# Reshaping an antibody Fv against an ABATE domain-containing protein

The target is an ABATE domain-containing protein from Pseudonocardiales.

Target sequence: MTSARGAEFVLLGGRPSLDIVATLGRRHTAAPVERVPDPESFARWLLAAGVLQEPAAVSDPQLLGARTLRESIYGAIRASMDARAADQAALDVVNSYARRPDLPPQLYDDGGALQVAPGEVGEPVAAALATIARDAVHLLGGPQARRIKRCDHPDCSTLFVDETQAARRRWCSMERCGNQIKVAGYRRRRPT

Starting Fv, with VH and VL each numbered sequentially: VH: EVQLVQSGAEVKKPGESLKISCKGSGYDYGVYAIGWVRQMPGEGLEWLGIIERYSKPAKYSPSFQGQVTISVDKSINTAYLHWSSLKASDTAMYFCARVIILELSPTTPLMYPMPWGQGTLVTVSS VL: EIQMTQSPSTLSASVGDRVTITCRASQSIDDALAWYQQKPGKAPKLLIYKADTLHSGVPSRFSASGSGTEFTLTISGLQPDDFATYYCQQANDITLAFGQGTKVEIK

This is the structural model for those sequences.
Amino acid sequence: MTSARGAEFVLLGGRPSLDIVATLGRRHTAAPVERVPDPESFARWLLAAGVLQEPAAVSDPQLLGARTLRESIYGAIRASMDARAADQAALDVVNSYARRPDLPPQLYDDGGALQVAPGEVGEPVAAALATIARDAVHLLGGPQARRIKRCDHPDCSTLFVDETQAARRRWCSMERCGNQIKVAGYRRRRPT
Amino acid sequence: EVQLVQSGAEVKKPGESLKISCKGSGYDYGVYAIGWVRQMPGEGLEWLGIIERYSKPAKYSPSFQGQVTISVDKSINTAYLHWSSLKASDTAMYFCARVIILELSPTTPLMYPMPWGQGTLVTVSS
Amino acid sequence: EIQMTQSPSTLSASVGDRVTITCRASQSIDDALAWYQQKPGKAPKLLIYKADTLHSGVPSRFSASGSGTEFTLTISGLQPDDFATYYCQQANDITLAFGQGTKVEIK
Repeated sequence: MTSARGAEFVLLGGRPSLDIVATLGRRHTAAPVERVPDPESFARWLLAAGVLQEPAAVSDPQLLGARTLRESIYGAIRASMDARAADQAALDVVNSYARRPDLPPQLYDDGGALQVAPGEVGEPVAAALATIARDAVHLLGGPQARRIKRCDHPDCSTLFVDETQAARRRWCSMERCGNQIKVAGYRRRRPT
Repeated sequence: EVQLVQSGAEVKKPGESLKISCKGSGYDYGVYAIGWVRQMPGEGLEWLGIIERYSKPAKYSPSFQGQVTISVDKSINTAYLHWSSLKASDTAMYFCARVIILELSPTTPLMYPMPWGQGTLVTVSS
Repeated sequence: EIQMTQSPSTLSASVGDRVTITCRASQSIDDALAWYQQKPGKAPKLLIYKADTLHSGVPSRFSASGSGTEFTLTISGLQPDDFATYYCQQANDITLAFGQGTKVEIK
């Protein structure tokens, strides 16, 4: 998921609506991390997350909109996880993006094997935001809403869908957070 | 459920500095952008500018560029409006508001403040 | 920068009246317009967004229409609670702008 340069983005949510939420890290700490602080970083995220296949220019208004959408998706997820009513303003934001034309899946033949890629569109950043928002609608309105979990690491705010049969996944990944907790627990149990 | 609570009324003299606050509650994970609005006594509403919680300097109405500073403390969900040297003409009611940003079209946002803080009256007199 | 012009500046009316307030934008803003009600000493309250959509909890006697450069707010069957100042706001640009306001007073 993350590259050798993987400190830039966290792509462990398993779907684009969770991965955009992960562009703000350590949300509940004194030092949150904004991973998409400018249009160029959001353009890179769109490629890294696989939402777009080609570079696209992002404007300042589009970045403001993208981060607003991100926070609205997060708010709706948290309301769902806490069994509380969602803020209607957050739902209005998500729905405003979701109603726009998305990136339509297209088939193409890659050397004898059919593949899926997003189709070319006139406004690729707008279509990407619509795609992300529609993913949030399907997640929150569908059966997997009850499987959304936060990583158990106290400083991590990464969300993921736990698709394991027994719902036992605790961390966003062993490499990022699981090993840190196991090392800390090992140290507490040892005599000094 | 989102609420914005502003700091109390201020009485100041010309040349003094002042920083007023707007603290959000019920939005630790739902509110992203805060705007400020001025209303001079007996007059209409004037947009001052907007700031995002986690990045970038504030963006100001051209009429107010350089006259005030908008800032945010990310750790306590608090936005500020700051004057380095107050003038008598700064006497006004100041509101903060959450700015909702919808996509109306690929190039046209729909941006409106809701909810609003209760307002902070600032009086500057000799 | 988009400028908003409201008319009238002041309007006298009686309970039960139908009142109409107009707002004109200096350039097209599509449907990116909101309307607010403000009572003295209070923060503004959102009435209408997206030119014609009632905000939750707003009475149905309020309605609005328009797109592009011309917009109207209508109150059908004015009530005592409706005597207030009303503002339009262009919602199309990050440098938001308000109309100068329309005060609705008891006749």

Every structure and binding outcome here comes from computation, not experiment.

## Trial 1: VH Y54→W, S55→G and L102→Y

If you tried these replacements, what would you anticipate? A predicted decline against the reference, the best design so far, which for now is the starting Fv.

VH W54 keeps the tyrosine's contacts with target L24 and P32, and VH Y102 keeps the leucine's with target D92, V93 and S96. Glycine, however, has no hydroxyl to maintain the hydrogen bond from VH S55 to target R67. That loss may matter, but the replacements are not tested separately.

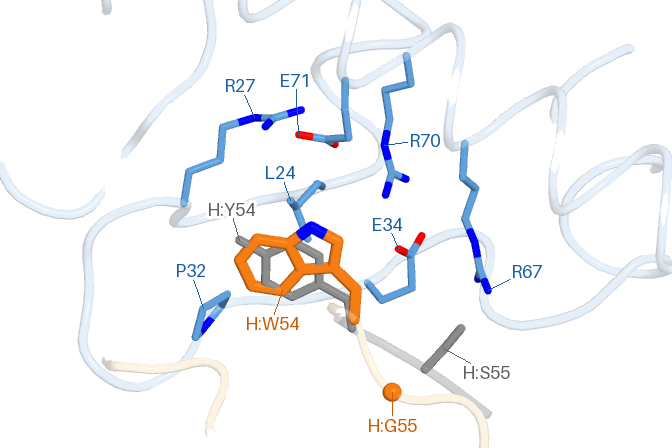
VH Y54→W and S55→G near target L24, P32 and R67, with old side chains gray, new ones orange and target residues blue. The close-ups each come from a single predicted structure, whose polar contacts are dashed; the discussion ignores those that don't recur across predictions.

## Trial 2: VH I101→Y

Could this replacement give a tighter hold? No, the model predicts a looser one.

In CDR-H3, the tyrosine meets target L64 and T68 as the isoleucine does, but the binder shifts. VH L102 loses target D92, and VH P106 loses target A126. The ring may be too bulky to sit against this helix without displacing its neighbors.

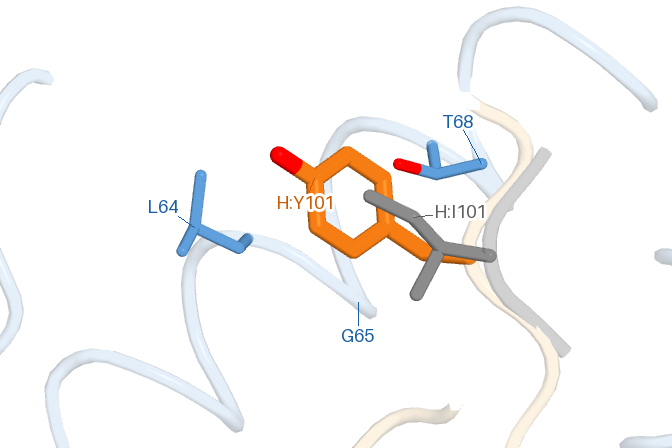
VH I101→Y beside target L64, G65 and T68.

## Trial 3: VH Y32→R, Y54→L and L102→F

Would you regret ordering this variant? Probably, since predicted binding is far worse.

The model cannot place it reliably, so there are no new contacts to read. In the reference, VH Y32 hydrogen-bonds to target R67 and lies against target E71. An arginine there could repel target R67, though the other replacements may also contribute.

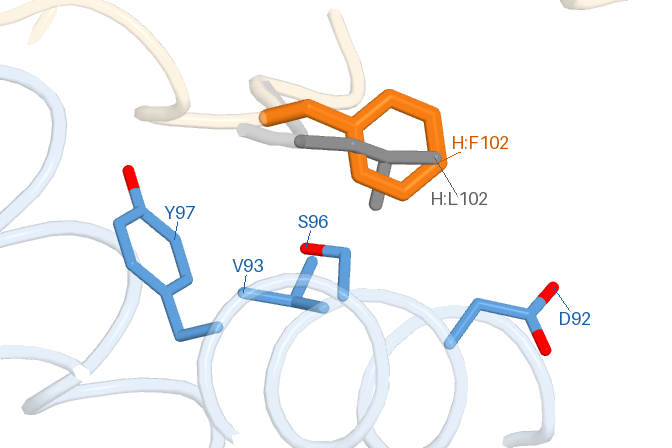
VH L102→F, overlaid on the reference pose, with target D92, V93, S96 and Y97.

## Trial 4: VH Y54→M and R98→Y

Is binding better after these replacements, or not? Not better: it is predicted to be much worse.

Again, no trustworthy pose emerges. VH R98, at the base of CDR-H3, forms a salt bridge with target D87 that uncharged tyrosine cannot reproduce. This is a plausible cause, entangled with the replacement in CDR-H2.

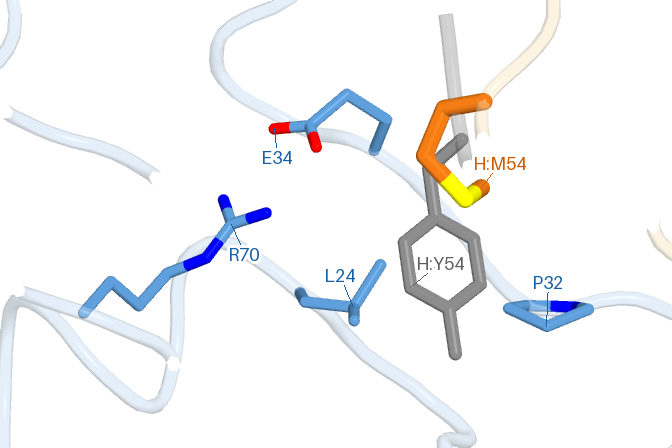
VH Y54→M with target L24, P32, E34 and R70.

## Trial 5: VH Y54→G, VH R98→T and VL Y49→I

Would this variant hurt the binder's grip? Yes, the expected weakening is large.

Its position on the target is uncertain. It gives up the ring against target L24 and P32, the charge facing target D87, and a framework tyrosine that only grazes target D92. Suspicion falls on losing VH R98 again, but VH Y54 also changes both times.

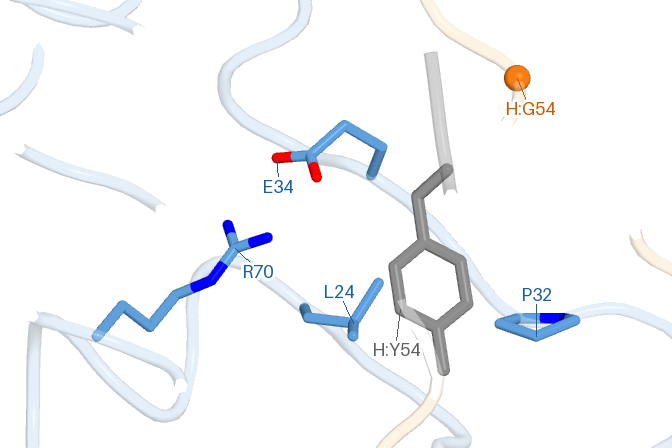
VH Y54→G with target L24, P32, E34 and R70.

## Trial 6: VH Y29→W

What would you anticipate from a larger ring here? Essentially no change in predicted binding, so the reference stays.

The CDR-H1 tyrosine rests on target Y74 and G75, while the tryptophan finds no lasting partner. Elsewhere, VH P109 reaches target P61 as contacts with target A89 and A126 disappear. The tyrosine's original packing seems dispensable.

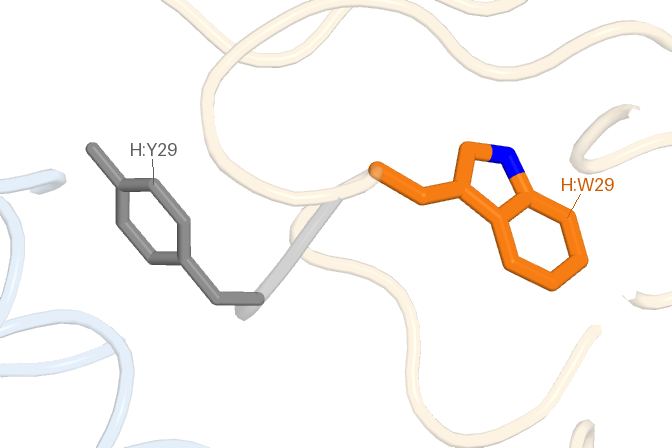
VH Y29→W, with the reference overlaid on the variant's pose and no target residue near enough to draw.

## Trial 7: VH Y32→D

Could aspartate tighten the hold? No, the modelled hold is far looser.

A negative charge beside target R67 looks attractive, yet VH D32 touches it without forming a salt bridge. The tyrosine's hydrogen bond and its packing against target E71 both vanish, and CDR-H3 loses contacts too. This lone replacement suggests that a short acid cannot fill the ring's place, and target E71 may also repel it.

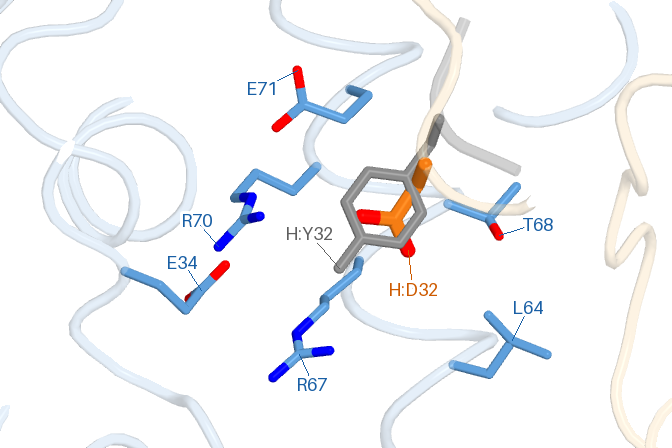
VH Y32→D among target L64, R67, T68 and E71.

## Trial 8: VH Y32→W, I101→F and E103→L

Is this a variant you would regret ordering? Probably, as computed binding gets worse.

VH W32 spreads over target L64, R67, T68 and E71 but lacks the hydrogen bond to target R67. VH F101 and L103 keep their predecessors' contacts, including the backbone hydrogen bond from VH 103 to target S96. The contacts give no clear explanation, although a ring at VH 101 also accompanies the decline in trial 2.

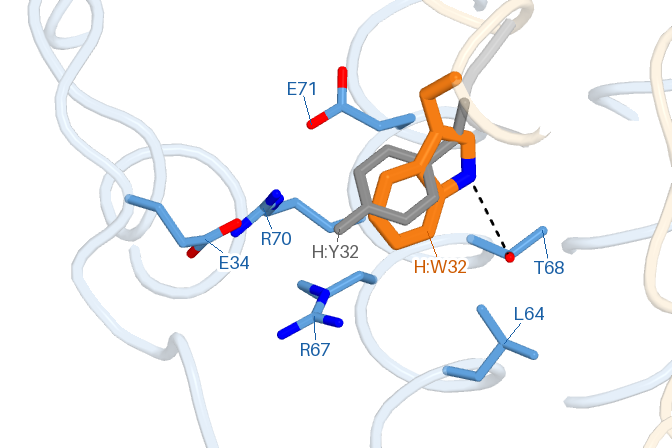
VH Y32→W among target L64, R67, T68 and E71.

## Trial 9: VH Y29→H and E52→Y

Is binding better with this pair, or not? It is predicted to be worse.

VH H29 only brushes target E71 and G75. In CDR-H2, VH Y52 still lies against target L64 and R67, but the glutamate's salt bridge to that arginine is gone. Since trial 6 tolerates losing the packing of VH Y29, the missing charge is the likelier cause.

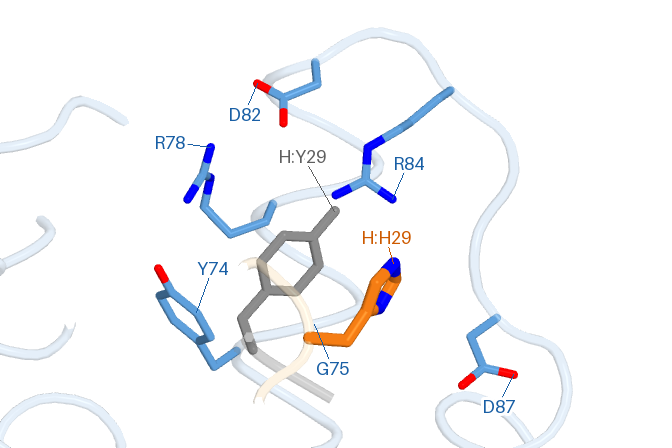
VH Y29→H with target Y74, G75, R78 and D87.

## Trial 10: VL I94→F

Would this replacement hurt the grip? No, it is predicted to improve it, and the variant becomes the reference.

The CDR-L3 isoleucine has no steady partner, whereas phenylalanine reaches target L64. The longer, flat side chain probably helps by covering more of this hydrophobic residue. Nothing else is replaced, so the gain belongs to VL F94, which is carried forward.

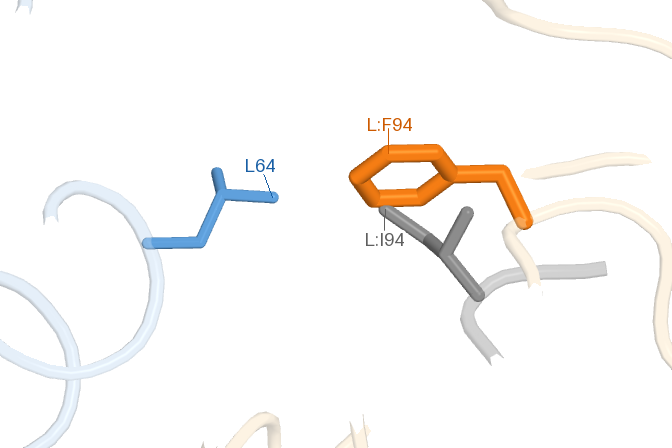
VL I94→F beside target L64.

## Trial 11: VH D28→H and Y32→R

What outcome would you anticipate from these CDR-H1 replacements? A steep predicted decline.

VH D28 has no stable contact to lose, and histidine merely skims target Y74. VH R32 gives up the tyrosine's hydrogen bond and packing with target R67 and hardly reaches target E71. Alongside trial 7, this suggests that neither charge substitutes for the ring.

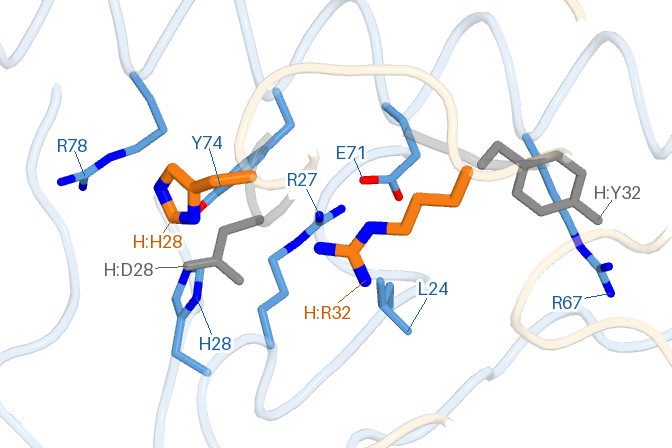
VH Y32→R and D28→H with target R67, E71, Y74 and R78.

## Trial 12: VH Y32→F, K56→D and P109→T

Could these replacements tighten the hold? No, the predicted hold stays similar, and the reference is kept.

VH F32 loses target R67 but lies against target T68 and E71. VH D56 drops the lysine's faint contact with target P37, while VH T109 gains target P61. The ring at VH 32 may matter more than its hydroxyl, unless another replacement offsets the loss.

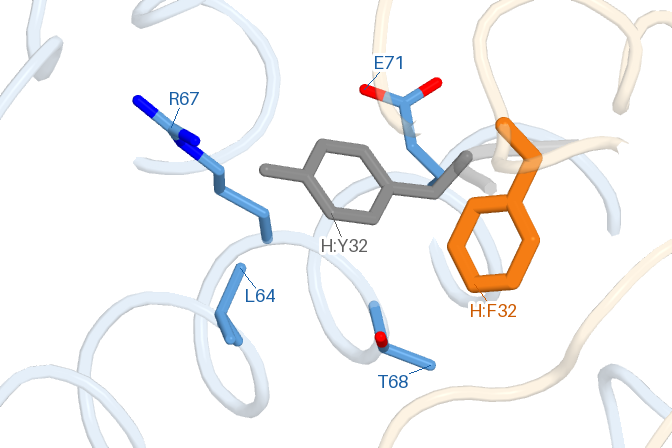
VH Y32→F among target L64, R67, T68 and E71.

## Trial 13: VH E103→D

Would you regret ordering such a conservative replacement? Probably, because binding is expected to worsen.

In the current reference, this CDR-H3 glutamate rests against target Y97, and so does the aspartate, so the contacts do not explain the decline. Holding the charge closer to the backbone might disturb the loop.

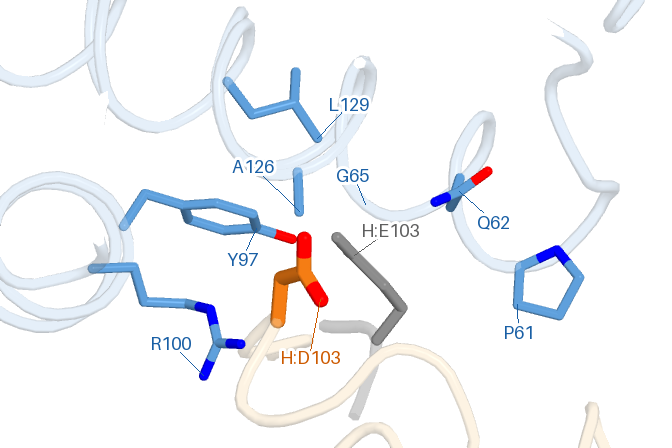
VH E103→D with target P61, Q62, Y97 and R100.

## Trial 14: VH I101→V and E103→S

Is binding better after these replacements, or not? Better, the model predicts, and both pass into the new reference.

VH V101 keeps target L64, adds target G65 and makes a backbone hydrogen bond to target Y97. VH S103 hydrogen-bonds to the backbone of target P61, touches target Q62 and bonds through its own backbone to target Y97. VH L104 also settles against target Y97 and R100. Smaller side chains may let the loop nestle closer, though neither can be credited alone.

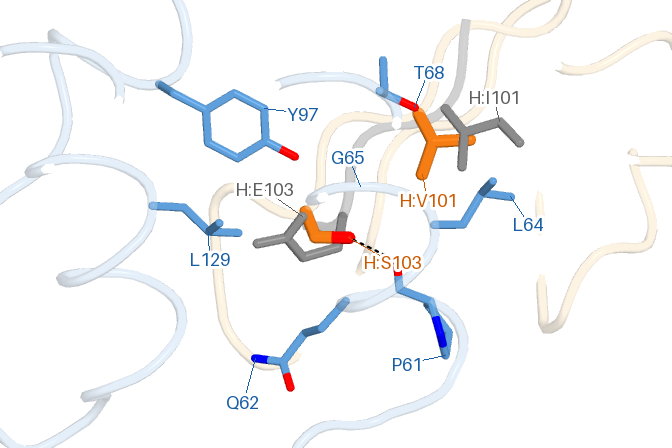
VH E103→S and I101→V with target P61, Q62, L64, G65 and Y97.

## Trial 15: VH R98→S and V101→L

Would this pair hurt the grip? Yes, severely, according to the prediction.

No dependable pose is found. Serine cannot keep the salt bridge to target D87, and leucine adds bulk where valine fits against target L64 and G65. Every variant lacking VH R98 has lost its pose, now even with VH Y54 intact, although the arginine is never replaced alone.

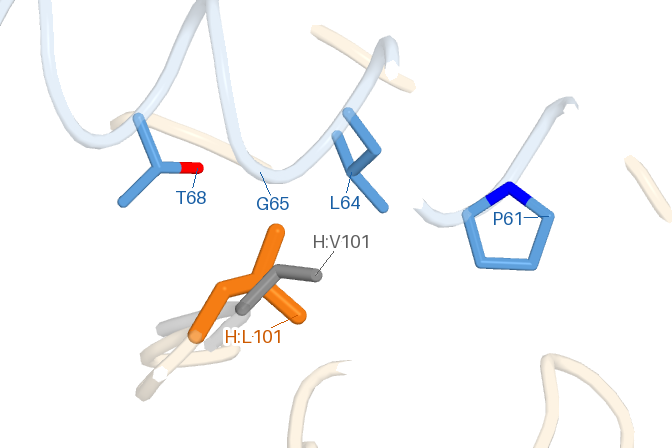
VH V101→L with target P61, L64, G65 and T68.

## Trial 16: VH Y32→T, VH V101→I and VL F94→G

What would you anticipate from this combination? A large drop in predicted binding.

VL G94 surrenders the ring that by now covers target D60, P61 and L64. VH T32 touches target R67 instead of E71. VH I101 trades target G65 for T68 and loses the backbone bond to target Y97, while VH S103 leaves target P61 and Q62. Removing both rings probably costs much, but the blame cannot be divided.

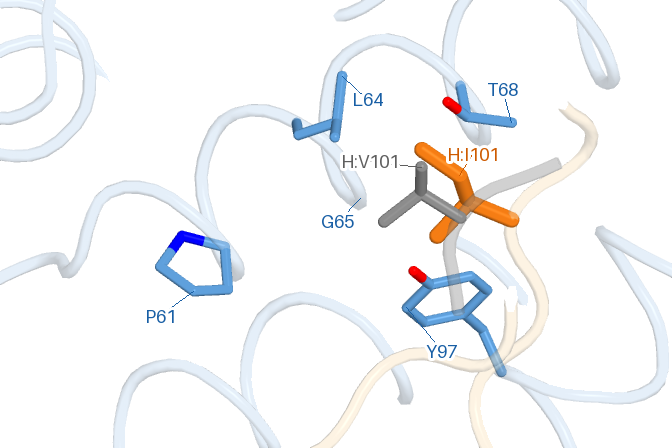
VH V101→I with target L64, G65, T68 and Y97.

## Trial 17: VH E52→D, Y54→S and P109→Y

Could these replacements give a tighter hold? Yes, a tighter hold is predicted, and all are carried forward.

VH D52 preserves the salt bridge to target R67 and packs against it. VH S54 exchanges the tyrosine's packing on target L24 and P32 for hydrogen bonds to target E34 and R70, so a ring is not required there. VH Y109 extends the proline's contact with target P61 to Q62 and Y97, as VH S103 lets go of target P61 and Q62. VH Y32 also gains a hydrogen bond to target S72. Better polar pairing and broader packing may both help, but no replacement is isolated.

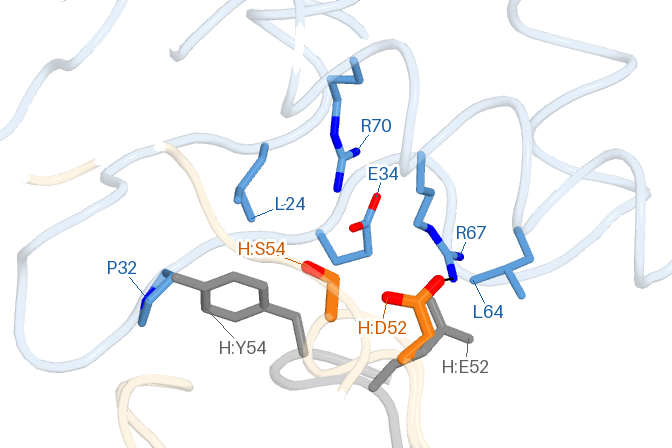
VH Y54→S and E52→D with target E34, L64, R67 and R70.

## The resulting design

The trial 17 variant is the best overall, with a confidently modelled interface and far better predicted binding than the start. It carries VH E52→D, Y54→S, I101→V, E103→S and P109→Y, plus VL I94→F.

Final sequence: VH: EVQLVQSGAEVKKPGESLKISCKGSGYDYGVYAIGWVRQMPGEGLEWLGIIDRSSKPAKYSPSFQGQVTISVDKSINTAYLHWSSLKASDTAMYFCARVIVLSLSPTTYLMYPMPWGQGTLVTVSS VL: EIQMTQSPSTLSASVGDRVTITCRASQSIDDALAWYQQKPGKAPKLLIYKADTLHSGVPSRFSASGSGTEFTLTISGLQPDDFATYYCQQANDFTLAFGQGTKVEIK

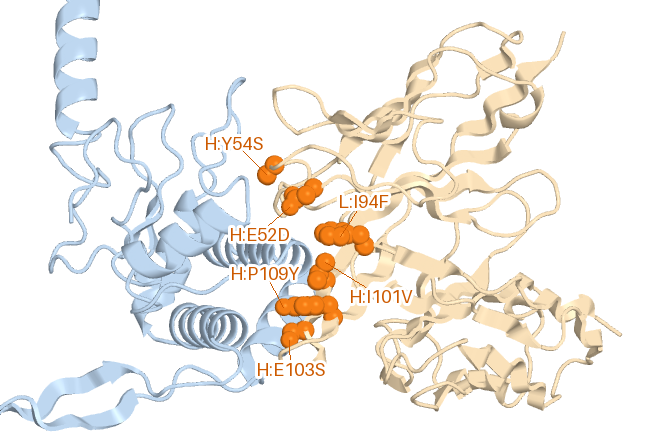
The final complex, with the target pale blue, the binder pale orange and side chains that differ from the start as orange spheres.

## What this target wants from a binder

The predictions favor hydrophobic cover for the target helix around P61 and L64. Phenylalanine at VL 94 has the clearest support, while valine at VH 101 and tyrosine at VH 109 come from improved combinations. Further along that helix, they favor tyrosine at VH 32 against target T68, E71 and S72, with phenylalanine apparently tolerated.

Around this packing, they favor matched charges and small polar residues: an acid at VH 52 and serine at VH 55 for target R67, serine at VH 54 for target E34 and R70, and arginine at VH 98 for target D87. In CDR-H3, VH L102 rests on target D92, V93 and S96, and a small serine at VH 103 bonds through its backbone to target S96.

The predictions argue against charged or small side chains at VH 32, rings at VH 101, aspartate at VH 103, and giving up the salt bridges to target R67 and D87. Only the warnings about VH D32, Y101 and D103 rest on single replacements; the others are inferred from combinations.